The starting design is a 118-residue nanobody, modelled against the helical face of a bacterial acylphosphatase. All structures and outcomes here are computer predictions, with nothing measured at the bench.

The target sequence: MNSSEKTYIKKYLSHGRVQGVGYRQFVHSTARKLALCGTVRNLPTGTVETLAYGPQSALNELLQALKKGPPAAEVSTVTITSDKQTTEKNWNDFTILY

The starting nanobody: QVQLVESGGGLVQPGGSLRLSCVDSRSLVSRAVTNWYRQAPGKERELVAALFRDGGTAYADSVKGRFTISRDNAKNTVYLQMRDLKPEDTAVYYCNLFNTETFESSPWGQGTQVTVSS

Folding the sequences together gives this model.
């Protein structure tokens, strides 16, 4: 099946009021419901980094979710800083890194 | 109030096939991510298949090549076609809608039992 065979790793960077507001938990919950693997973590710059592996459809839905965030967040922008097609699956689950 | 009804489970021999149905009375299956989960005794509920709004799909590694998720919008139904069933596929299967605009999941239904036994 063609959609299940084309998969990508993308790195997202979320800017704004995104730390200390439940953003990583929101990303974790959402990504698992979208069948994505990868990680989310706070960066020292005050941003949140999300790495996600999965099909383009799931990654598109994730981008929209990252732009909205949970109610307490105020997301100003989300940038995609890396986007690679790959079949190498480096994660088996979606994990918050502390 | 969203109400999803799962059906189509049963007892089958290894290698057999079943088609599960997930019926949505509010016609939301085309406007949300539709997920199939399963829960075996003593295990946590796990995602096995997803159908995205644009028609793309994703599958757990344990079911790739054997399970196919699809949608019939005229019947407001999402199907899970299961082939080459194995004893480890024995579980209660649940469908669930995930609304990516509200980030809310539909309530869990009763599910449908699939038992694969020689």
């Amino acid at each position: 099946m063609n959609s299940s065979e084309k998969t990508y790793i993308k790195k997202y960077l979320s800017h704004g009021r995104v730390q200390g507001v439940g953003y990583r938990q929101f990303v974790h919950s959402t990504a698992r419901k979208l069948a994505l693997c990868g990680t989310v973590r706070n960066l020292p710059t005050g941003t949140v980094e999300t790495l996600a592996y999965g099909p383009q459809s799931a990654l598109n839905e994730l981008l929209q979710a990252l732009k909205k965030g949970p109610p307490a967040a105020e997301v100003s922008t989300v940038t995609i800083t890396s986007d690679k097609q790959t079949t190498e699956k480096n994660w088996n689950d979606f994990t918050i890194l502390y | 109030q969203v109400q999803l009804v799962e059906s189509g489970g049963g007892l089958v021999q290894p290698g057999g096939s079943l088609r599960l149905s997930c019926v949505d009375s509010r016609s939301l299956v085309s406007r949300a991510v539709t997920n199939w989960y399963r829960q075996a005794p003593g295990k946590e509920r796990e995602l096995v298949a997803a159908l995205f709004r644009d028609g793309g799909t994703a599958y757990a590694d344990s079911v790739k090549g054997r399970f196919t998720i699809s949608r019939d919008n005229a019947k407001n139904t999402v199907y899970l076609q299961m082939r080459d069933l194995k004893p480890e596929d024995t579980a209660v299967y649940y469908c669930n809608l995930f609304n990516t605009e509200t980030f809310e999941s539909s309530p869990w239904g009763q599910g449908t039992q699939v038992t694969v036994s020689s």

Residues are numbered straight along each chain, not by an antibody scheme. From the binder's CDR3, Phe98 lies against the target's Thr30, Lys33 and Leu34, Phe103 covers Phe26, Ala65 and Lys68, and Thr100 hydrogen-bonds to Glu61. From CDR2, Phe52 rests on the target's Leu34, Ser57 and Ala58, and Asp54 hydrogen-bonds to Ser57. CDR1 reaches the backbone of the target's Lys33 through Asn35. The framework joins in too, with Leu47 against the target's Ala35 and Asp61 in a salt bridge with its Lys89.

Each mutant carries one or two replacements in the binder. It is built on and compared with the best design so far, which we'll call the reference.

Q: The binder's Arg53, in CDR2, only grazes the target's Glu61. How does predicted affinity change with R53E?

A: It falls sharply, and the mutant has no reliable pose. The replacement puts a negative charge near another negative charge, so repulsion may contribute, as may the loss of arginine's attraction. The reference is unchanged.

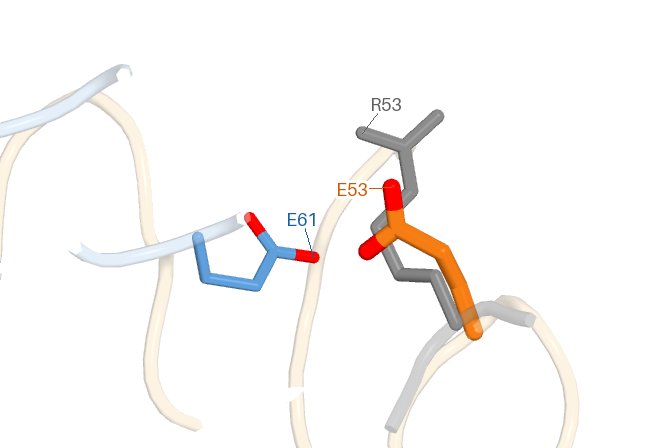
R53E laid onto the reference pose near the target's Glu61, with the old side chain gray, the new one orange and target residues blue. Here and below, any dashes link polar atoms that lie close in one sampled model; the description keeps to bonds found in a majority of the models.

Q: The binder's Asn35 hydrogen-bonds to the backbone of the target's Lys33, and its Gly56 brushes the target's Ser57. Is the N35Q and G56T mutant predicted to bind better or worse?

A: Much worse, with no convincing placement on the target. Glutamine may be too long for the backbone bond, or threonine may fit poorly where there was no side chain. This mutant can't separate the two.

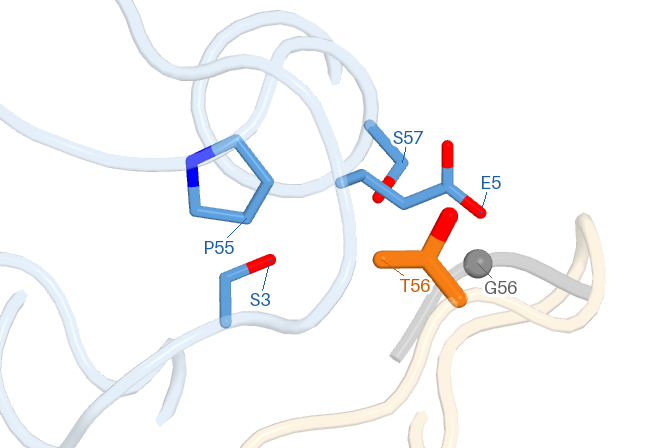
G56T with the target's Ser3, Glu5, Pro55 and Ser57.

Q: The binder's Asp54 hydrogen-bonds to the target's Ser57, while Glu101 in CDR3 just reaches the target's Lys68. Should we expect D54G with E101F to bind worse than the reference?

A: No, predicted binding is about the same. Gly54 makes no lasting contact and the binder's Ala58 leaves the target's Pro55, but the backbone of Phe101 gains a hydrogen bond to Lys68. Losses and gains may cancel, or each may be small. Neither replacement is kept.

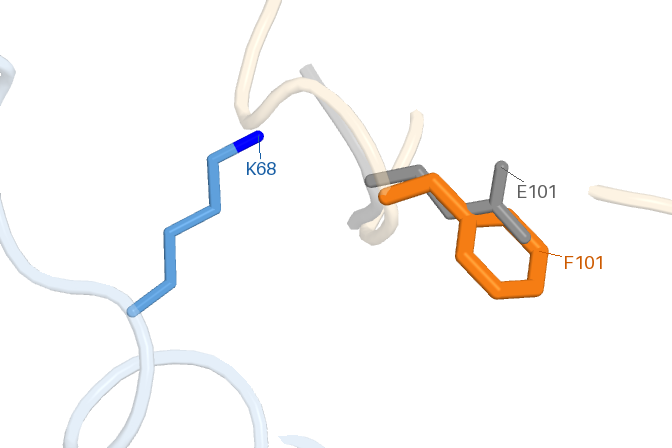
E101F beside the target's Lys68.

Q: The binder's Ala58, in CDR2, rests against Pro55 in a target loop. Does A58D tend to improve or spoil modelled binding?

A: It spoils it badly, and the model can't settle on a pose. A likely reason is that aspartate must shed water to sit against a proline ring, which offers its charge nothing in return.

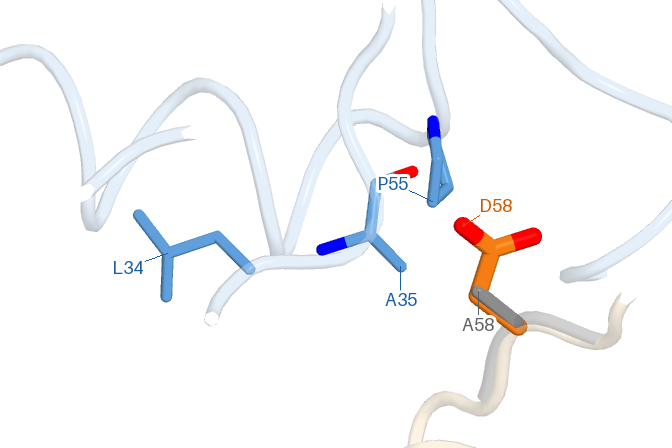
A58D laid onto the reference pose, with the target's Leu34, Ala35 and Pro55.

Q: In the binder's CDR2, Gly56 lightly touches the target's Ser57, and Thr57 lightly touches its Pro55. Would G56L with T57S hurt?

A: Yes, it's predicted to hurt a great deal, leaving no dependable pose. Leucine for glycine is the bigger chemical change and may crowd the loop, though the methyl group lost at position 57 could matter too.

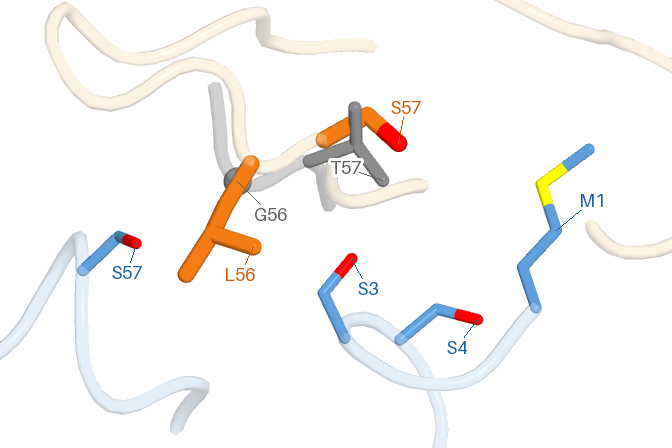
G56L and T57S laid onto the reference pose, near the target's Met1, Ser3, Ser4 and Ser57.

Q: The binder's Phe98 lies across the target's Thr30, Lys33 and Leu34. What happens to predicted affinity with F98W?

A: It holds steady. Tryptophan covers the same three residues, while the binder's Thr100 loses its hydrogen bond and packing with the target's Glu61. The patch seems to accept a larger aromatic ring without rewarding it, so Phe98 stays.

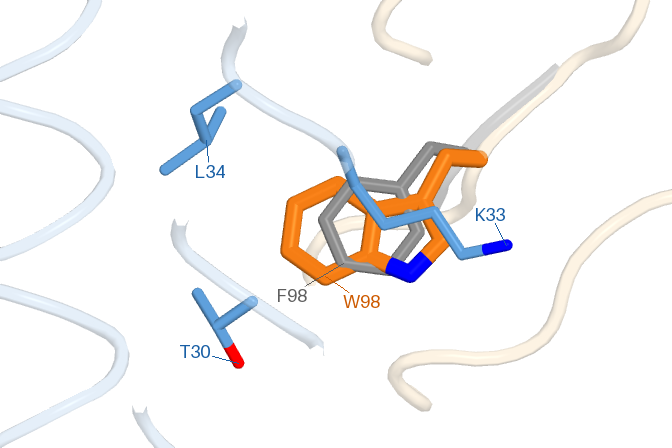
F98W against the target's Thr30, Lys33 and Leu34.

Q: The binder's Phe98 covers that patch, and its CDR3 neighbor Ser105 skims the target's Lys33. Does F98A with S105Y come out better or worse in the model?

A: Far worse, and no trustworthy complex emerges. Alanine would leave most of the patch bare, which is a plausible cause, but the bulky tyrosine arrives at the same time and may share the blame.

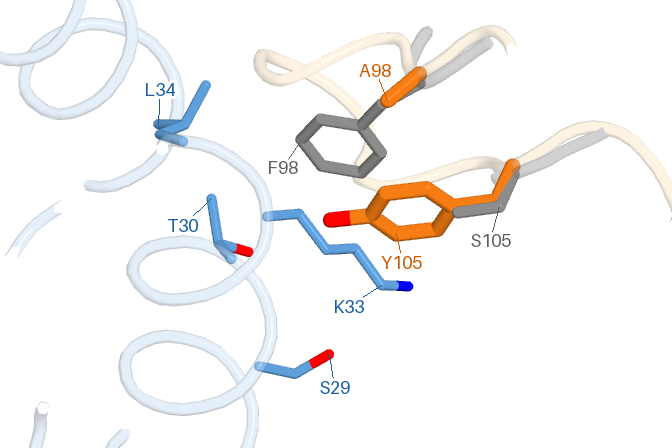
F98A and S105Y laid onto the reference pose, with the target's Ser29, Thr30, Lys33 and Leu34.

Q: Back to the binder's Arg53 and its faint contact with the target's Glu61. Is R53Q expected to bind worse than the reference?

A: Yes, predicted binding is far worse, again without a secure pose. Glutamine is neutral, so repulsion can't be the whole explanation for R53E. Arginine's charge or reach appears to matter more than its light contact suggests.

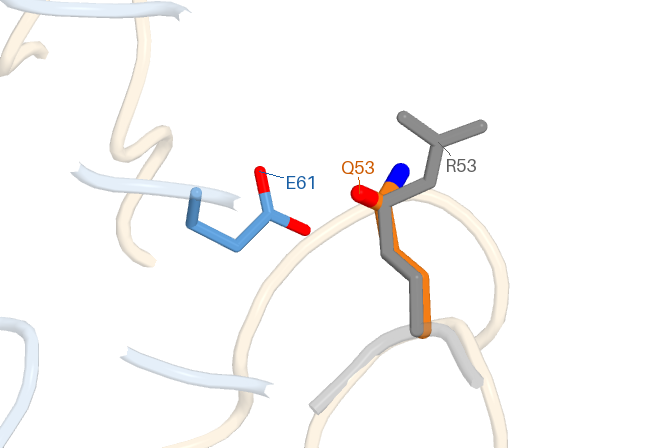
R53Q laid onto the reference pose beside the target's Glu61.

Q: The binder's Phe103 sits against the target's Phe26, Ala65 and Lys68. Does F103Q tend to help or harm predicted binding?

A: It helps. Gln103 gives up Ala65 and Lys68, but keeps Phe26 and adds a hydrogen bond to the target's Thr30. The binder's Val33 also comes to rest on the target's Glu61. The site apparently has polar groups that an amide can use and a phenyl ring cannot. This mutant becomes the reference.

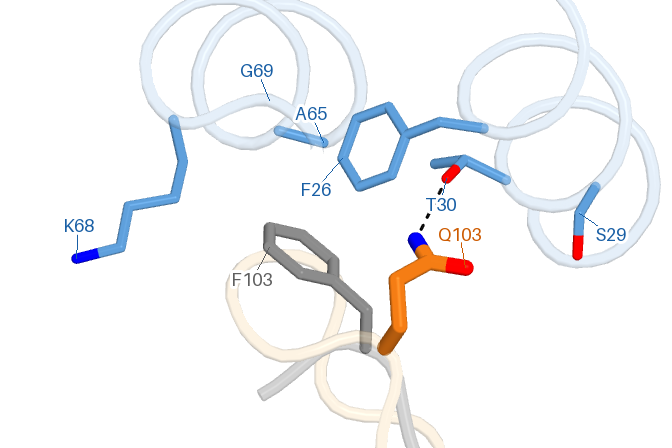
F103Q among the target's Phe26, Thr30, Ala65 and Lys68.

Q: The binder's Asp54 hydrogen-bonds to the target's Ser57. Would D54H weaken the modelled interaction?

A: Yes, it's predicted to hurt, as His54 finds no stable partner. The lost bond may be the reason, but the earlier mutant containing D54G lost it too and held level. Either E101F compensated there, or histidine's bulk carries its own cost.

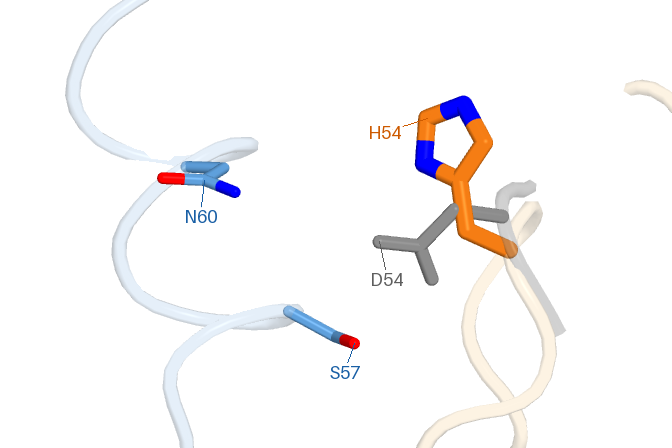
D54H near the target's Ser57 and Asn60.

Q: The binder's Phe52 nestles against the target's Leu34, Ser57 and Ala58, and its Gly56 grazes the target's Glu5 and Ser57. How does predicted affinity respond to F52I with G56S?

A: It drops steeply, and the nanobody's placement becomes uncertain. Branched isoleucine may not fill the space of a flat ring, and even serine may be unwelcome at position 56. Either could be responsible.

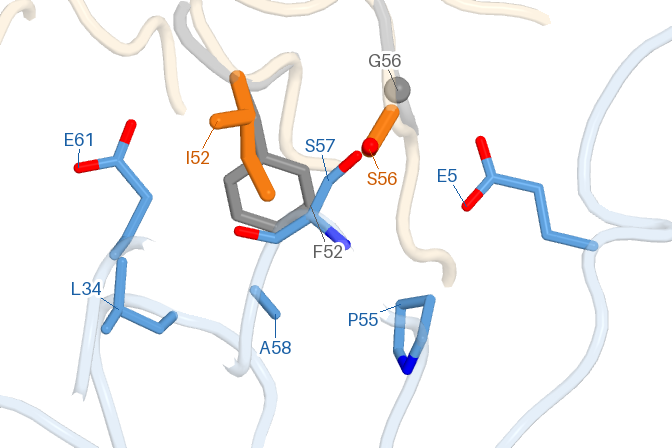
F52I and G56S laid onto the reference pose, with the target's Glu5, Leu34, Ser57 and Ala58.

Q: The binder's Gly56 has only that passing contact with the target's Glu5 and Ser57. Is G56H on its own predicted to bind better or worse?

A: Worse. His56 presses against both residues and hydrogen-bonds to Ser57, so the new contacts don't explain the decline. Glycine can adopt backbone angles that strain other residues, and this CDR2 turn may depend on that.

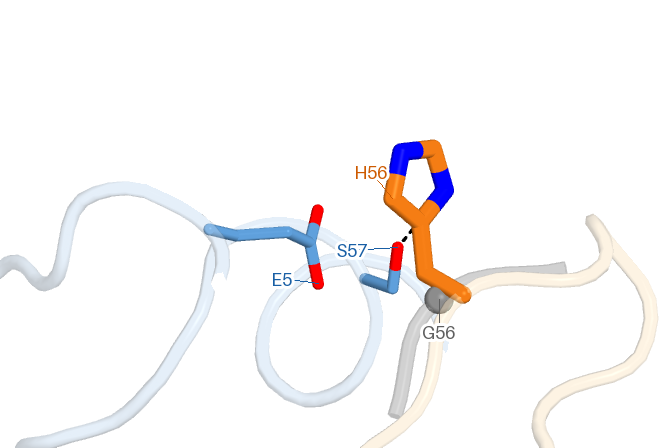
G56H with the target's Glu5 and Ser57.

Q: Starting again from the binder's Gly56, at the edge of the target's Glu5 and Ser57, should G56R bind worse than the reference?

A: Yes, far worse by prediction. Arg56 lies against both residues but forms no salt bridge with Glu5. The binder's Phe52 picks up the target's Pro55, while its Val33 loses Glu61. That shift fits the idea that a side chain here disturbs how the nanobody sits, so glycine stays.

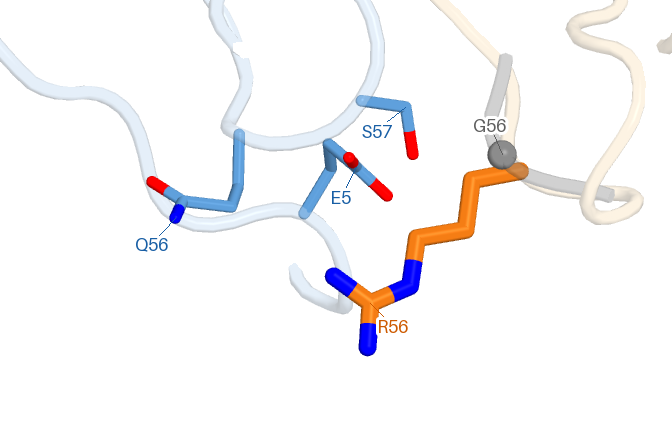
G56R with the target's Glu5, Gln56 and Ser57.

Q: The binder's Phe52 and Phe98 both touch the target's Leu34, the first alongside Ser57 and Ala58, the second alongside Thr30 and Lys33. Does F52W with F98I tend to improve or spoil computed binding?

A: It spoils it severely, with no credible pose. Tryptophan may be too large at 52, or isoleucine may cover too little at 98. We can't tell which, but keeping both positions hydrophobic doesn't seem to be enough.

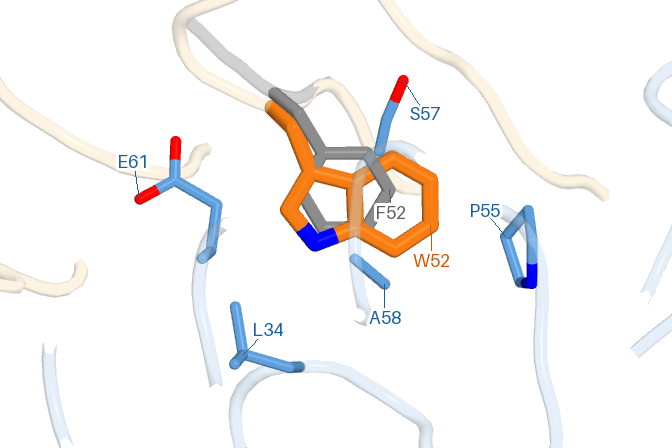
F52W with the target's Leu34, Pro55, Ser57, Ala58 and Glu61.

Q: The binder's Ser105 makes glancing contact with the target's Lys33. Would S105K hurt?

A: Yes, predicted binding suffers heavily and the model finds no firm arrangement. Two lysines would now sit close together, and their positive charges probably repel.

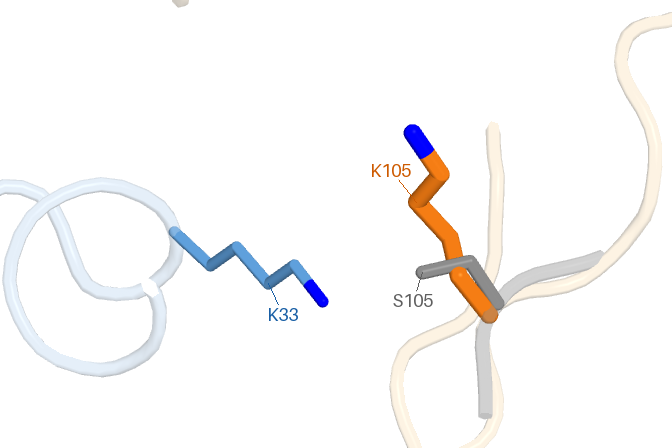
S105K beside the target's Lys33.

Q: With the binder's Ser105 still just within reach of the target's Lys33, what does S105D do to predicted affinity?

A: It rises. Asp105 settles against Lys33 and forms a salt bridge with it, while the binder's Thr100 stops packing against the target's Glu61 but keeps its hydrogen bond. Opposite charges give opposite results at 105, which points to electrostatics. This mutant, carrying F103Q and S105D, is the new reference.

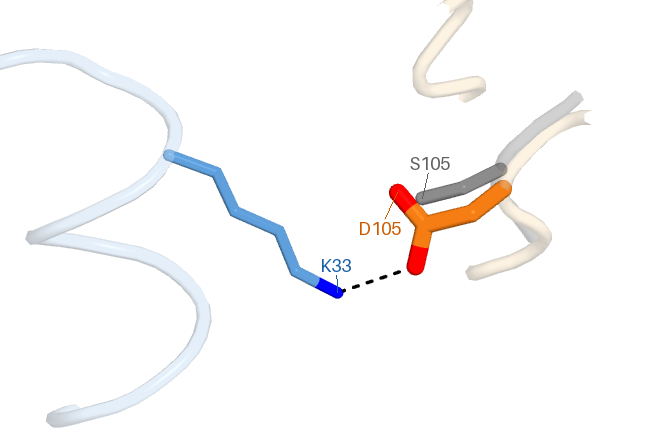
S105D beside the target's Lys33.

Q: In this reference, the binder's Thr100 hydrogen-bonds to the target's Glu61, and Gln103 rests on the target's Phe26, no longer bonded to Thr30. Is T100K with Q103L modelled to bind better or worse?

A: Much worse, with no well-defined pose. Lysine might seem a match for Glu61, but it may be too long to stand in for threonine, and leucine removes the polar group at 103. Their separate effects are unknown.

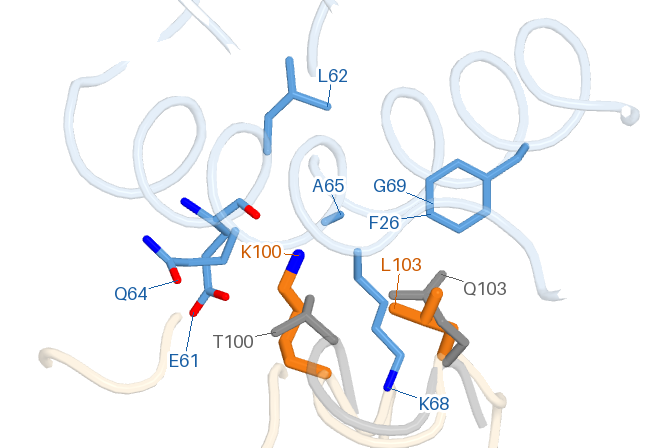
T100K and Q103L laid onto the reference pose, with the target's Phe26, Glu61, Ala65 and Lys68.

Q: The binder's Gln103 leans on the target's Phe26. Should we expect Q103D to bind worse than the reference?

A: Yes, it is predicted to be worse. Asp103 still touches Phe26, and the binder's Thr100 regains its packing on the target's Glu61, so the contacts alone don't account for it. A charge may be costly to bury beside an aromatic ring, and aspartate lacks an amide's ability to donate hydrogen bonds.

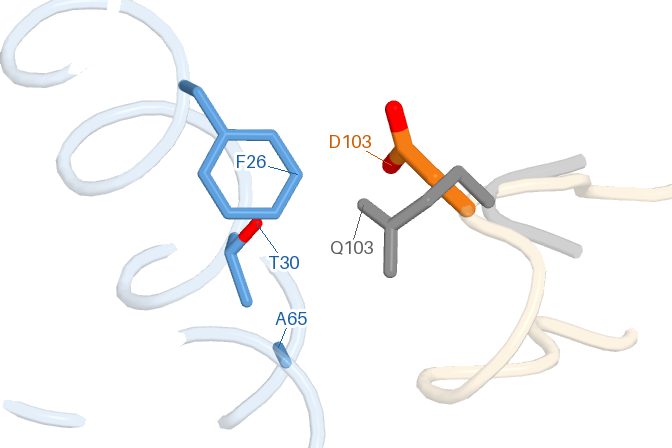
Q103D with the target's Phe26, Thr30 and Ala65.

Q: The binder's Tyr59, in CDR2, has no consistent contact with the target, and its Gln103 touches the target's Phe26. Does Y59L with Q103N tend to improve or spoil predicted binding?

A: It improves it greatly. Asn103 fits against the target's Phe26, Ala65 and Lys68 and hydrogen-bonds to the backbone of Ala65 and Gly69. The binder's Arg53 and Thr100 now pack against the target's Glu61, and Thr100 adds a backbone-to-backbone bond with Ala65. The shorter amide may let CDR3 sit closer. Leu59 stays clear of the target, but it could act indirectly, so the credit belongs to the pair. Both are kept.

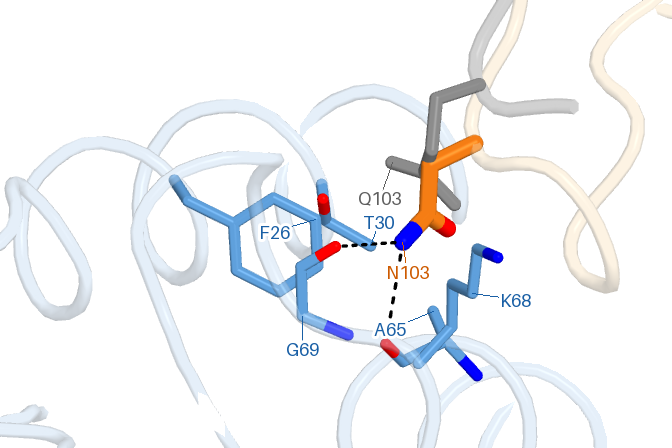
Q103N among the target's Phe26, Thr30, Ala65, Lys68 and Gly69.

That mutant is the best design overall. It differs from the start by Y59L, F103N and S105D, has a confidently modelled interface, and is predicted to bind far better.

Its sequence: QVQLVESGGGLVQPGGSLRLSCVDSRSLVSRAVTNWYRQAPGKERELVAALFRDGGTALADSVKGRFTISRDNAKNTVYLQMRDLKPEDTAVYYCNLFNTETNEDSPWGQGTQVTVSS

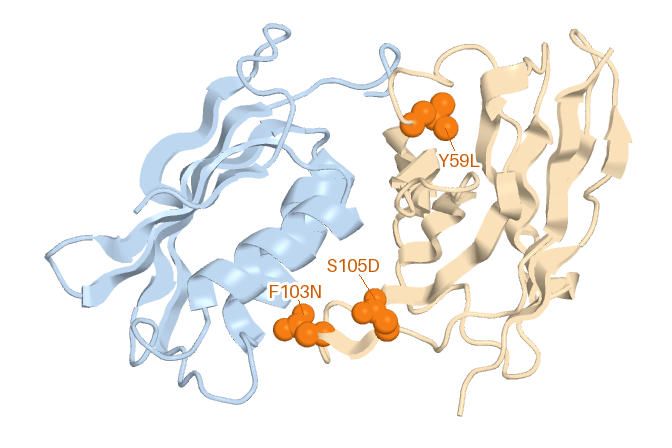
The final complex, with the target pale blue, the binder pale orange and the side chains that differ from the start as orange spheres.

So what does this target want? The predictions favor aromatic cover around its Leu34: phenylalanine at binder position 52, and phenylalanine or tryptophan at 98, although the evidence against other residues comes only from double mutants. Around that core they favor matched charges. The binder's Asp105 pairs with the target's Lys33, and its Arg53 forms a salt bridge with the target's Glu61 in the final model. At binder position 103 they favor a neutral amide that can touch the target's Phe26 and also donate hydrogen bonds, with asparagine, tested alongside Leu59, doing best.

The supporting contacts are worth preserving too: the binder's Asn35 with the target's Lys33 backbone, Asp54 with Ser57, and Thr100 with Glu61 and Ala65. The binder's Val33, Leu47 and Asp61 also contribute contacts, but were never varied.

The predictions argue against lysine at binder position 105, glutamate or glutamine at 53, histidine at 54, and aspartate at 58 or 103. They also favor leaving the binder's Gly56 alone, since every mutant with a side chain there fares worse, even those that gain contacts.